# Reading the edits to a minibinder against S-(hydroxymethyl)glutathione dehydrogenase

Target, S-(hydroxymethyl)glutathione dehydrogenase from Enterobacterales (possibly a single domain): MNKENLLYLKNSLEIIMGISSWQPTYLQLEQIQIELIASSETLDARNISKIVHRIYDKPIELIILKGLNTAAAMSALLKIQELENELKKIKHQNDKKTK

Starting binder, 94 residues: SVEEEVLRFLEEALRRAKDPDLREILRILIKAFREGGLKAVIRVLEFLISIYALKSGSDPDVQELIQVLEQMLREFKSGRGAKNVRIPESFLSQ

Co-folded model of the target and the binder:
């Protein structure tokens, strides 16, 4: 369990999904990370949200975009790209351990 | 080439668009094209569609934008350029 990577993940998810209030455990964050890495599809906000809601089965308070808030959408877009790159690094390091 | 056709479409769409949010999205797509080509444009479209679908609920203006973005995504992924993309006049006359 790398707590720094899990805190990065938590912050990334808050930006991507627009989360204003939630309290995931490190164990829940670790499970989310495992499932995101195991996903064979390109990450987007919908498949990220599905994984999060399946693992964190409590209500999550979201900030809803009013109209076409492009600034908020761009922030989420950049964060998804950054998260995908970070998960690829973690997956690569994990794959090296199993070879 | 197909990539040149997509860029020309995005640039022409930007010149014709009056909706300020559509204009900003088109600038983002053109920037993505210049940084990473058609593949980057497709990736940005996928991201924007997923974000608006997740965060905007049932807002009809956002739903209309999502439909335009989905049309662009389908056409660009087809590898056939931008021939069948049609932007509603509501975005061009506002």
């Amino acid at each position: 369990m790398n707590k720094e990577n899990l805190l990065y993940l938590k912050n990334s998810l808050e930006i991507i999904m627009g989360i204003s209030s939630w309290q995931p455990t490190y164990l829940q964050l670790e499970q989310i990370q495992i499932e995101l890495i195991a996903s064979s599809e390109t990450l987007d906000a919908r498949n990220i949200s599905k994984i999060v809601h399946r693992i964190y089965d409590k209500p999550i308070e979201l900030i809803i975009l009013k109209g076409l808030n492009t600034a908020a959408a761009m922030s989420a877009l950049l964060k998804i790209q950054e998260l995908e790159n970070e998960l690829k690094k973690i997956k690569h390091q994990n794959d090296k351990k199993t070879k | 080439s197909v990539e040149e056709e997509v860029l020309r479409f995005l640039e022409e769409a930007l010149r014709r668009a009056k909706d300020p949010d559509l204009r900003e999205i088109l600038r983002i797509l053109i920037k993505a094209f210049r940084e990473g080509g058609l593949k980057a444009v497709i990736r940005v479209l996928e991201f924007l569609i997923s974000i608006y679908a997740l965060k905007s609920g049932s807002d009809p203006d956002v739903q209309e934008l999502i439909q335009v973005l989905e049309q662009m995504l389908r056409e660009f992924k087809s590898g056939r350029g931008a021939k069948n993309v049609r932007i509603p006049e509501s975005f061009l006359s506002q």

The target site combines helical residues, including M17, A45, R46, S49 and a face running from T70 to E84, with loops at T42–D44 and L62–N69. All structures and outcomes here are computational predictions, with no experimental measurement behind them.

Each variant is compared with the working design, meaning the best so far. At first this is the starting binder, which cannot be placed reliably on the target.

## Y52F

Problem: Does Y52F, in binder helix 3, make this a weaker binder?

Solution: Yes, weaker in the prediction. Phenylalanine keeps the aromatic ring but lacks tyrosine's hydrogen-bonding hydroxyl. Neither design has a dependable pose, so contacts cannot explain the drop. Y52 stays.

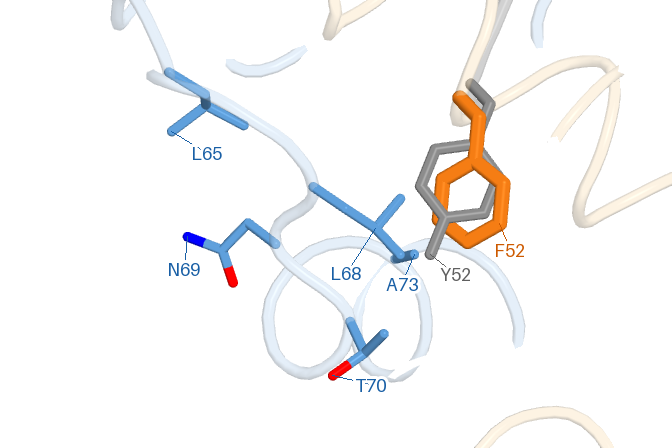
Y52F near target L65, L68, N69 and A73, with the old side chain gray, the new one orange and target residues blue. These views use one predicted model apiece and draw its polar contacts as dashes; the discussion ignores those that don't recur across predictions.

## K55M

Problem: Is the K55M variant, also edited in helix 3, going to bind worse?

Solution: Yes, it is predicted to bind worse. Methionine offers a long side chain without lysine's positive charge. The interface is uncertain before and after, leaving the cause open. The edit is dropped.

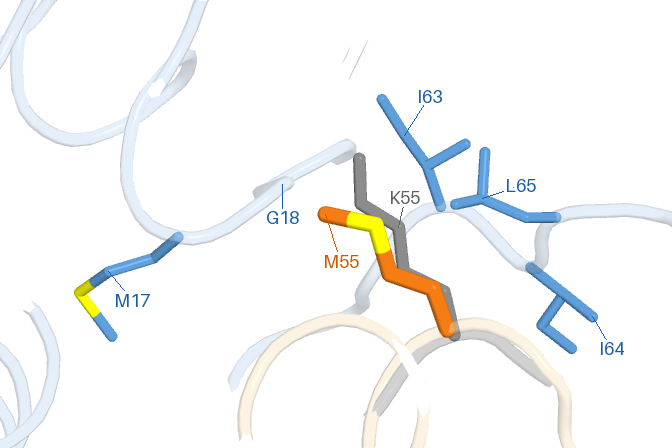
K55M near target M17, I63 and L65, with the old binder laid onto the new pose.

## L48V

Problem: Up, down or flat: how does L48V affect binding?

Solution: Down, as computed. Valine shortens a hydrophobic side chain in helix 3 and suits helices less well, but neither design offers trustworthy contacts to compare. L48 stays.

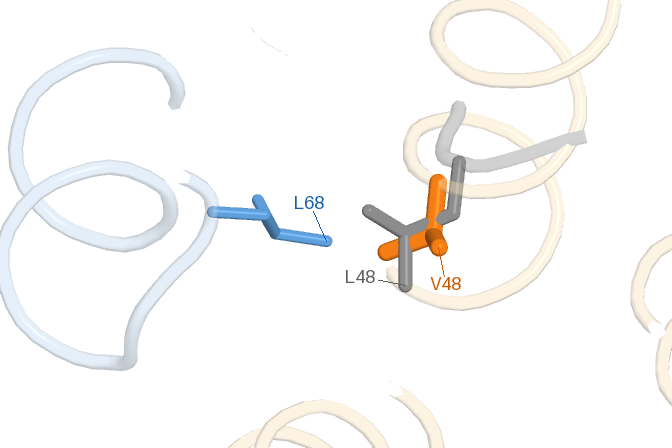
L48V near target L68, with the old binder laid onto the new pose.

## K55R

Problem: Does K55R make this a weaker binder?

Solution: No, it is predicted to be a much stronger one, and a well-defined pose appears. Binder R55 hydrogen-bonds to the backbone of target I15 and rests against target M17 and L65, while its own backbone bonds with that of target L65.

Arginine keeps lysine's charge but ends in a broad, flat group with more hydrogen-bond donors, which plausibly helps it engage backbone carbonyls. This variant becomes the working design.

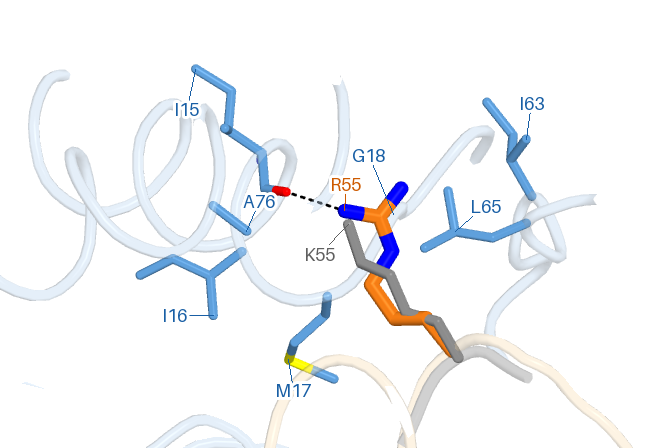
K55R near target I15, M17, I63 and L65.

## L54Y

Problem: Is the L54Y variant going to bind worse?

Solution: Yes, modelled binding is worse. From helix 3, both side chains meet target M17, A45 and S49, but binder L48 loses its contact with target L77. The larger ring may nudge the helix without gaining any new partner. L54 stays.

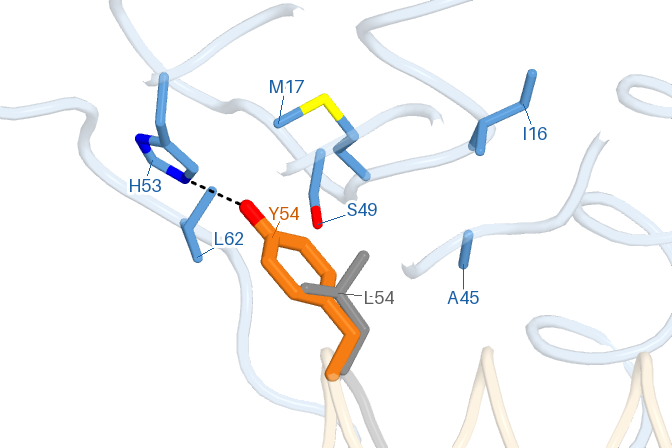
L54Y near target M17, A45 and S49.

## A53Q and S56F

Problem: Up, down or flat: how do A53Q and S56F together affect binding?

Solution: Sharply down, in the prediction. Binder A53, in helix 3, lies against target R46, and the binder's loop residue S56 only grazes target I64 and L65. With both enlarged, the pose becomes uncertain. Crowding is plausible, though neither edit can be blamed alone. Both are dropped.

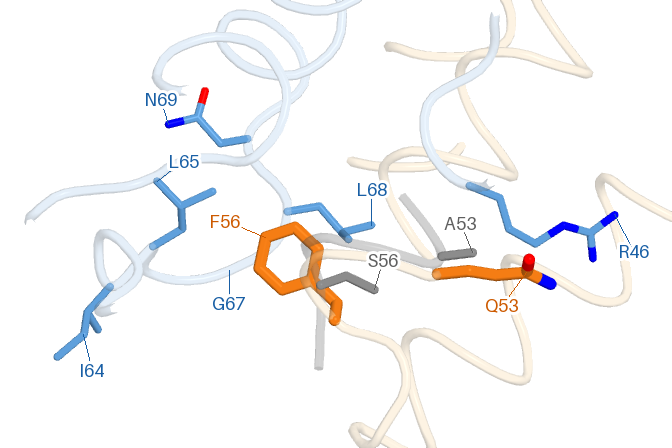
A53Q and S56F near target R46, I64 and L65.

## I25H and I28V

Problem: Do I25H and I28V, in helix 2, make this a weaker binder?

Solution: No, a stronger one is predicted. Binder I25 touches target T70, whereas H25 reaches target M74 too, and the smaller V28 keeps I28's contact with that methionine. Elsewhere, binder R43 gains a hydrogen bond to the backbone of target L43, and binder Y52 loses one to the backbone of target L68.

The pair may seat helix 2 more comfortably, but their contributions cannot be separated. Both join the working design.

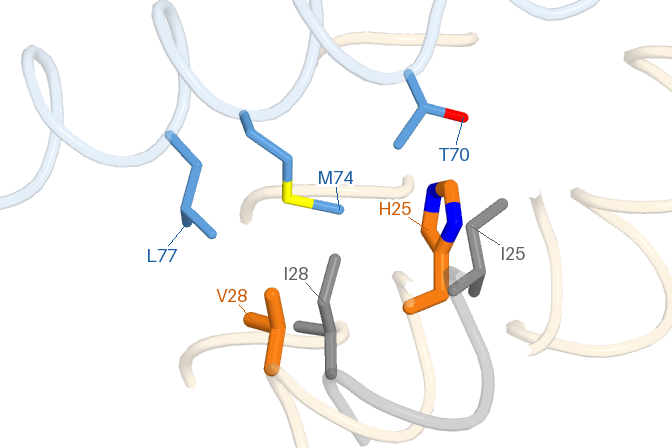
I25H and I28V near target T70, M74 and L77.

## L22F

Problem: Is the L22F variant going to bind worse?

Solution: No, it is expected to bind about equally. Neither side chain at this helix 2 position touches the target consistently, which may explain the tolerance. Binder I51 loses contact with target A73 at no evident cost. L22 stays.

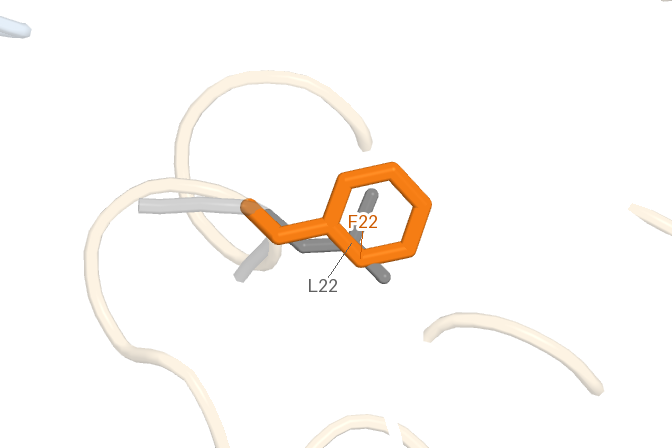
L22F, with no target residue close enough to draw.

## R55T

Problem: Up, down or flat: how does R55T affect binding?

Solution: Far down, as computed. The arginine engages target I15, M17 and L65, while the threonine variant has no reliable placement. A short, branched side chain probably cannot span those partners. R55 stays.

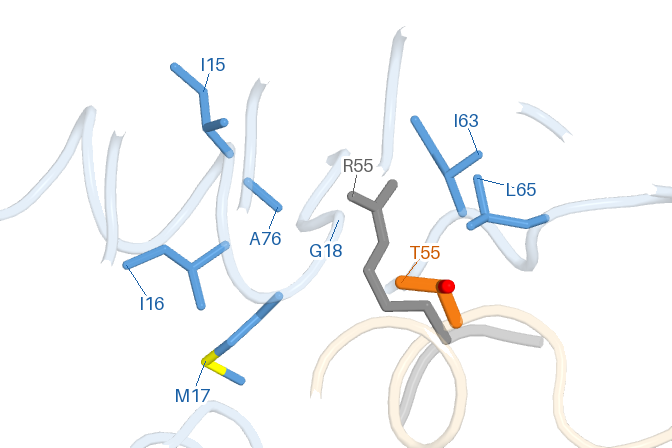
R55T laid onto the earlier pose, near target I15, M17 and L65.

## L54S

Problem: Does L54S make this a weaker binder?

Solution: Yes, much weaker in the prediction. Leucine nestles against target M17, A45 and S49, and with small, polar serine the pose is no longer clear. Taken with L54Y, this suggests a spot suited to a medium-sized hydrophobic group. L54 stays.

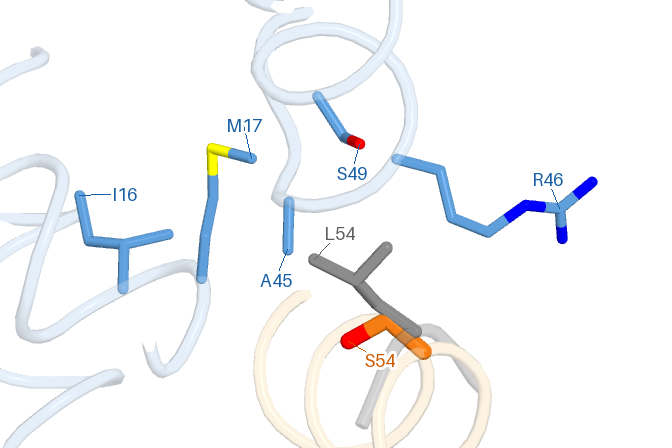
L54S laid onto the earlier pose, near target M17, A45 and S49.

## D59N

Problem: Is the D59N variant, edited in a binder loop, going to bind worse?

Solution: No, it is predicted to bind better. D59 hydrogen-bonds to the backbone of target G67, whereas N59 leans on target K66. Binder Y52 gains a hydrogen bond to the backbone of target N69, and binder R55 now bonds to that of target I63. Binder H25 trades target T70 for L68, while binder I51 and V62 lose contact with target A73 and L68, respectively.

Removing the negative charge may let the binder settle differently along the target loop's backbone. N59 joins the working design.

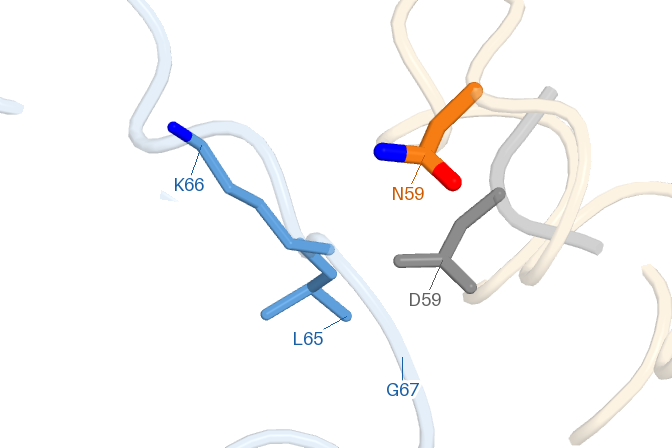
D59N near target L65, K66 and G67.

## E24W and I49V

Problem: Up, down or flat: how do E24W and I49V together affect binding?

Solution: Steeply down, as modelled. Binder E24, in helix 2, rests on target T70, and binder I49, in helix 3, only brushes target R46. The variant lacks a clear pose. Tryptophan's bulk, the lost charge or valine's smaller size could each contribute. Neither edit is kept.

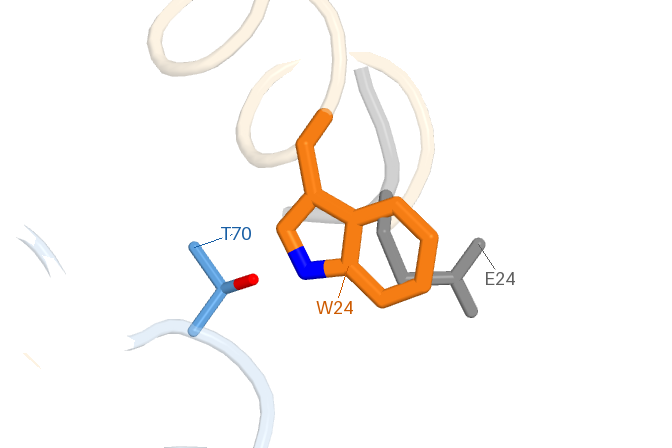
E24W near target T70.

## R55K

Problem: Does R55K make this a weaker binder?

Solution: Yes, predicted binding is far weaker. The arginine contacts target M17 and L65 and bonds to the backbone of target I63, but lysine leaves the binder without a dependable placement. Positive charge alone appears insufficient, even with the other retained edits present. R55 stays.

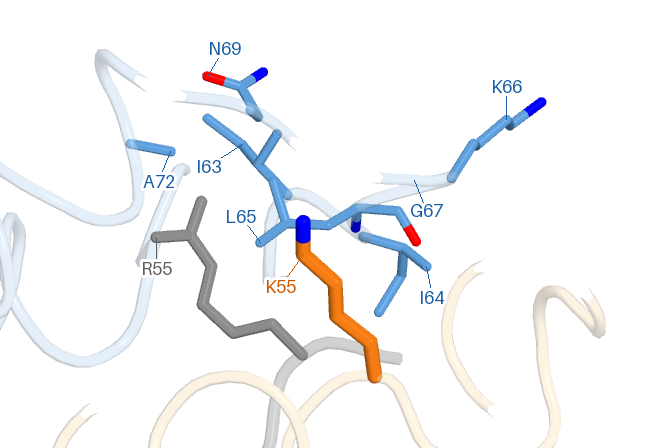
R55K laid onto the earlier pose, near target I63, L65 and K66.

## Y52V

Problem: Is the Y52V variant going to bind worse?

Solution: Yes, it is expected to bind far worse. The tyrosine lies against target L65, L68 and A73 and bonds to the backbone of target N69. With valine, the pose is unresolved. Since Y52F also fares worse, albeit in the starting design, both ring and hydroxyl may matter. Y52 stays.

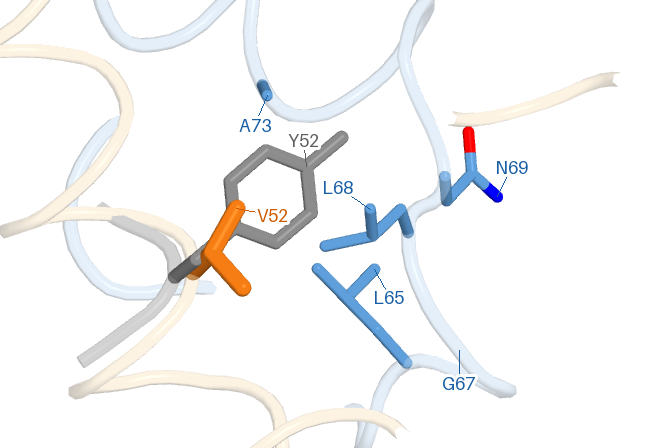
Y52V near target L65, L68, N69 and A73.

## E24D and R55A

Problem: Up, down or flat: how do E24D and R55A together affect binding?

Solution: Far down, in the prediction. Binder E24 meets target T70, and binder R55 engages target M17, I63 and L65. Shortening both leaves no trustworthy pose. The other edits at 55 make the lost arginine a plausible cause, but this pair does not isolate it. Both edits are dropped.

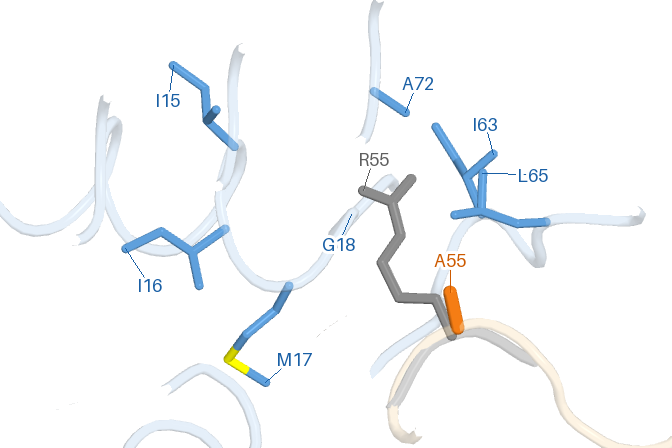
R55A laid onto the earlier pose, near target M17, I63 and L65.

## A53D and R55I

Problem: Do A53D and R55I make this a weaker binder?

Solution: Yes, much weaker as computed. The alanine's contact with target R46 and the arginine's with target M17, I63 and L65 give way to an uncertain pose. Aspartate could in principle pair with target R46, but isoleucine's side chain cannot hydrogen-bond. Their separate effects are unknown, and neither is kept.

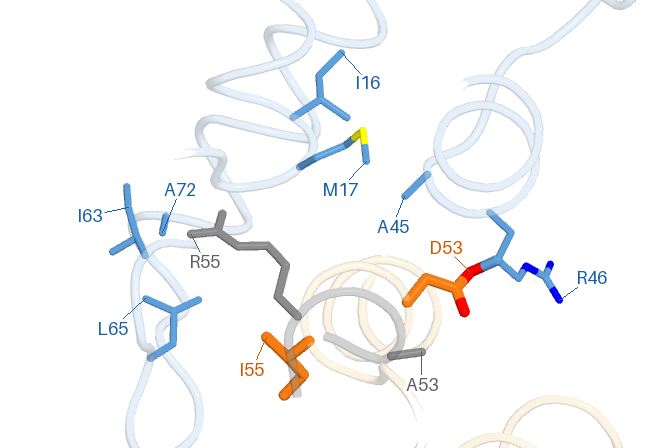
A53D and R55I near target M17, R46, I63 and L65.

## What the target wants

The best design carries I25H, I28V, K55R and D59N. It has a confidently modelled interface and is predicted to bind far better than the start.

Final binder: SVEEEVLRFLEEALRRAKDPDLREHLRVLIKAFREGGLKAVIRVLEFLISIYALRSGSNPDVQELIQVLEQMLREFKSGRGAKNVRIPESFLSQ

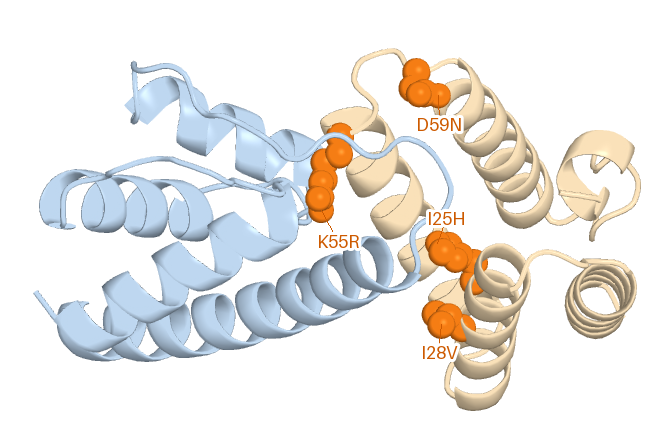
The final complex, with the target pale blue, the binder pale orange and side chains that differ from the start as orange spheres.

The predictions favor an interface centered on binder helix 3. They call for arginine at 55 to reach the target backbone, leucine at 54 against target M17, A45 and S49, and tyrosine at 52 to combine packing with a hydrogen bond. On the same helix, F47 and I51 cover target L77 and I80, and binder R43 forms a salt bridge with target E84, though no variant tests these positions.

Around this core, they favor neutral asparagine at binder position 59 beside target K66, and the binder pair H25 and V28 against target M74. They disfavor replacing binder R55, even with lysine, making 54 small and polar or large and aromatic, and trimming 52 or 48. Added bulk at binder positions 24, 53 and 56 also looks risky, although that evidence comes only from paired edits.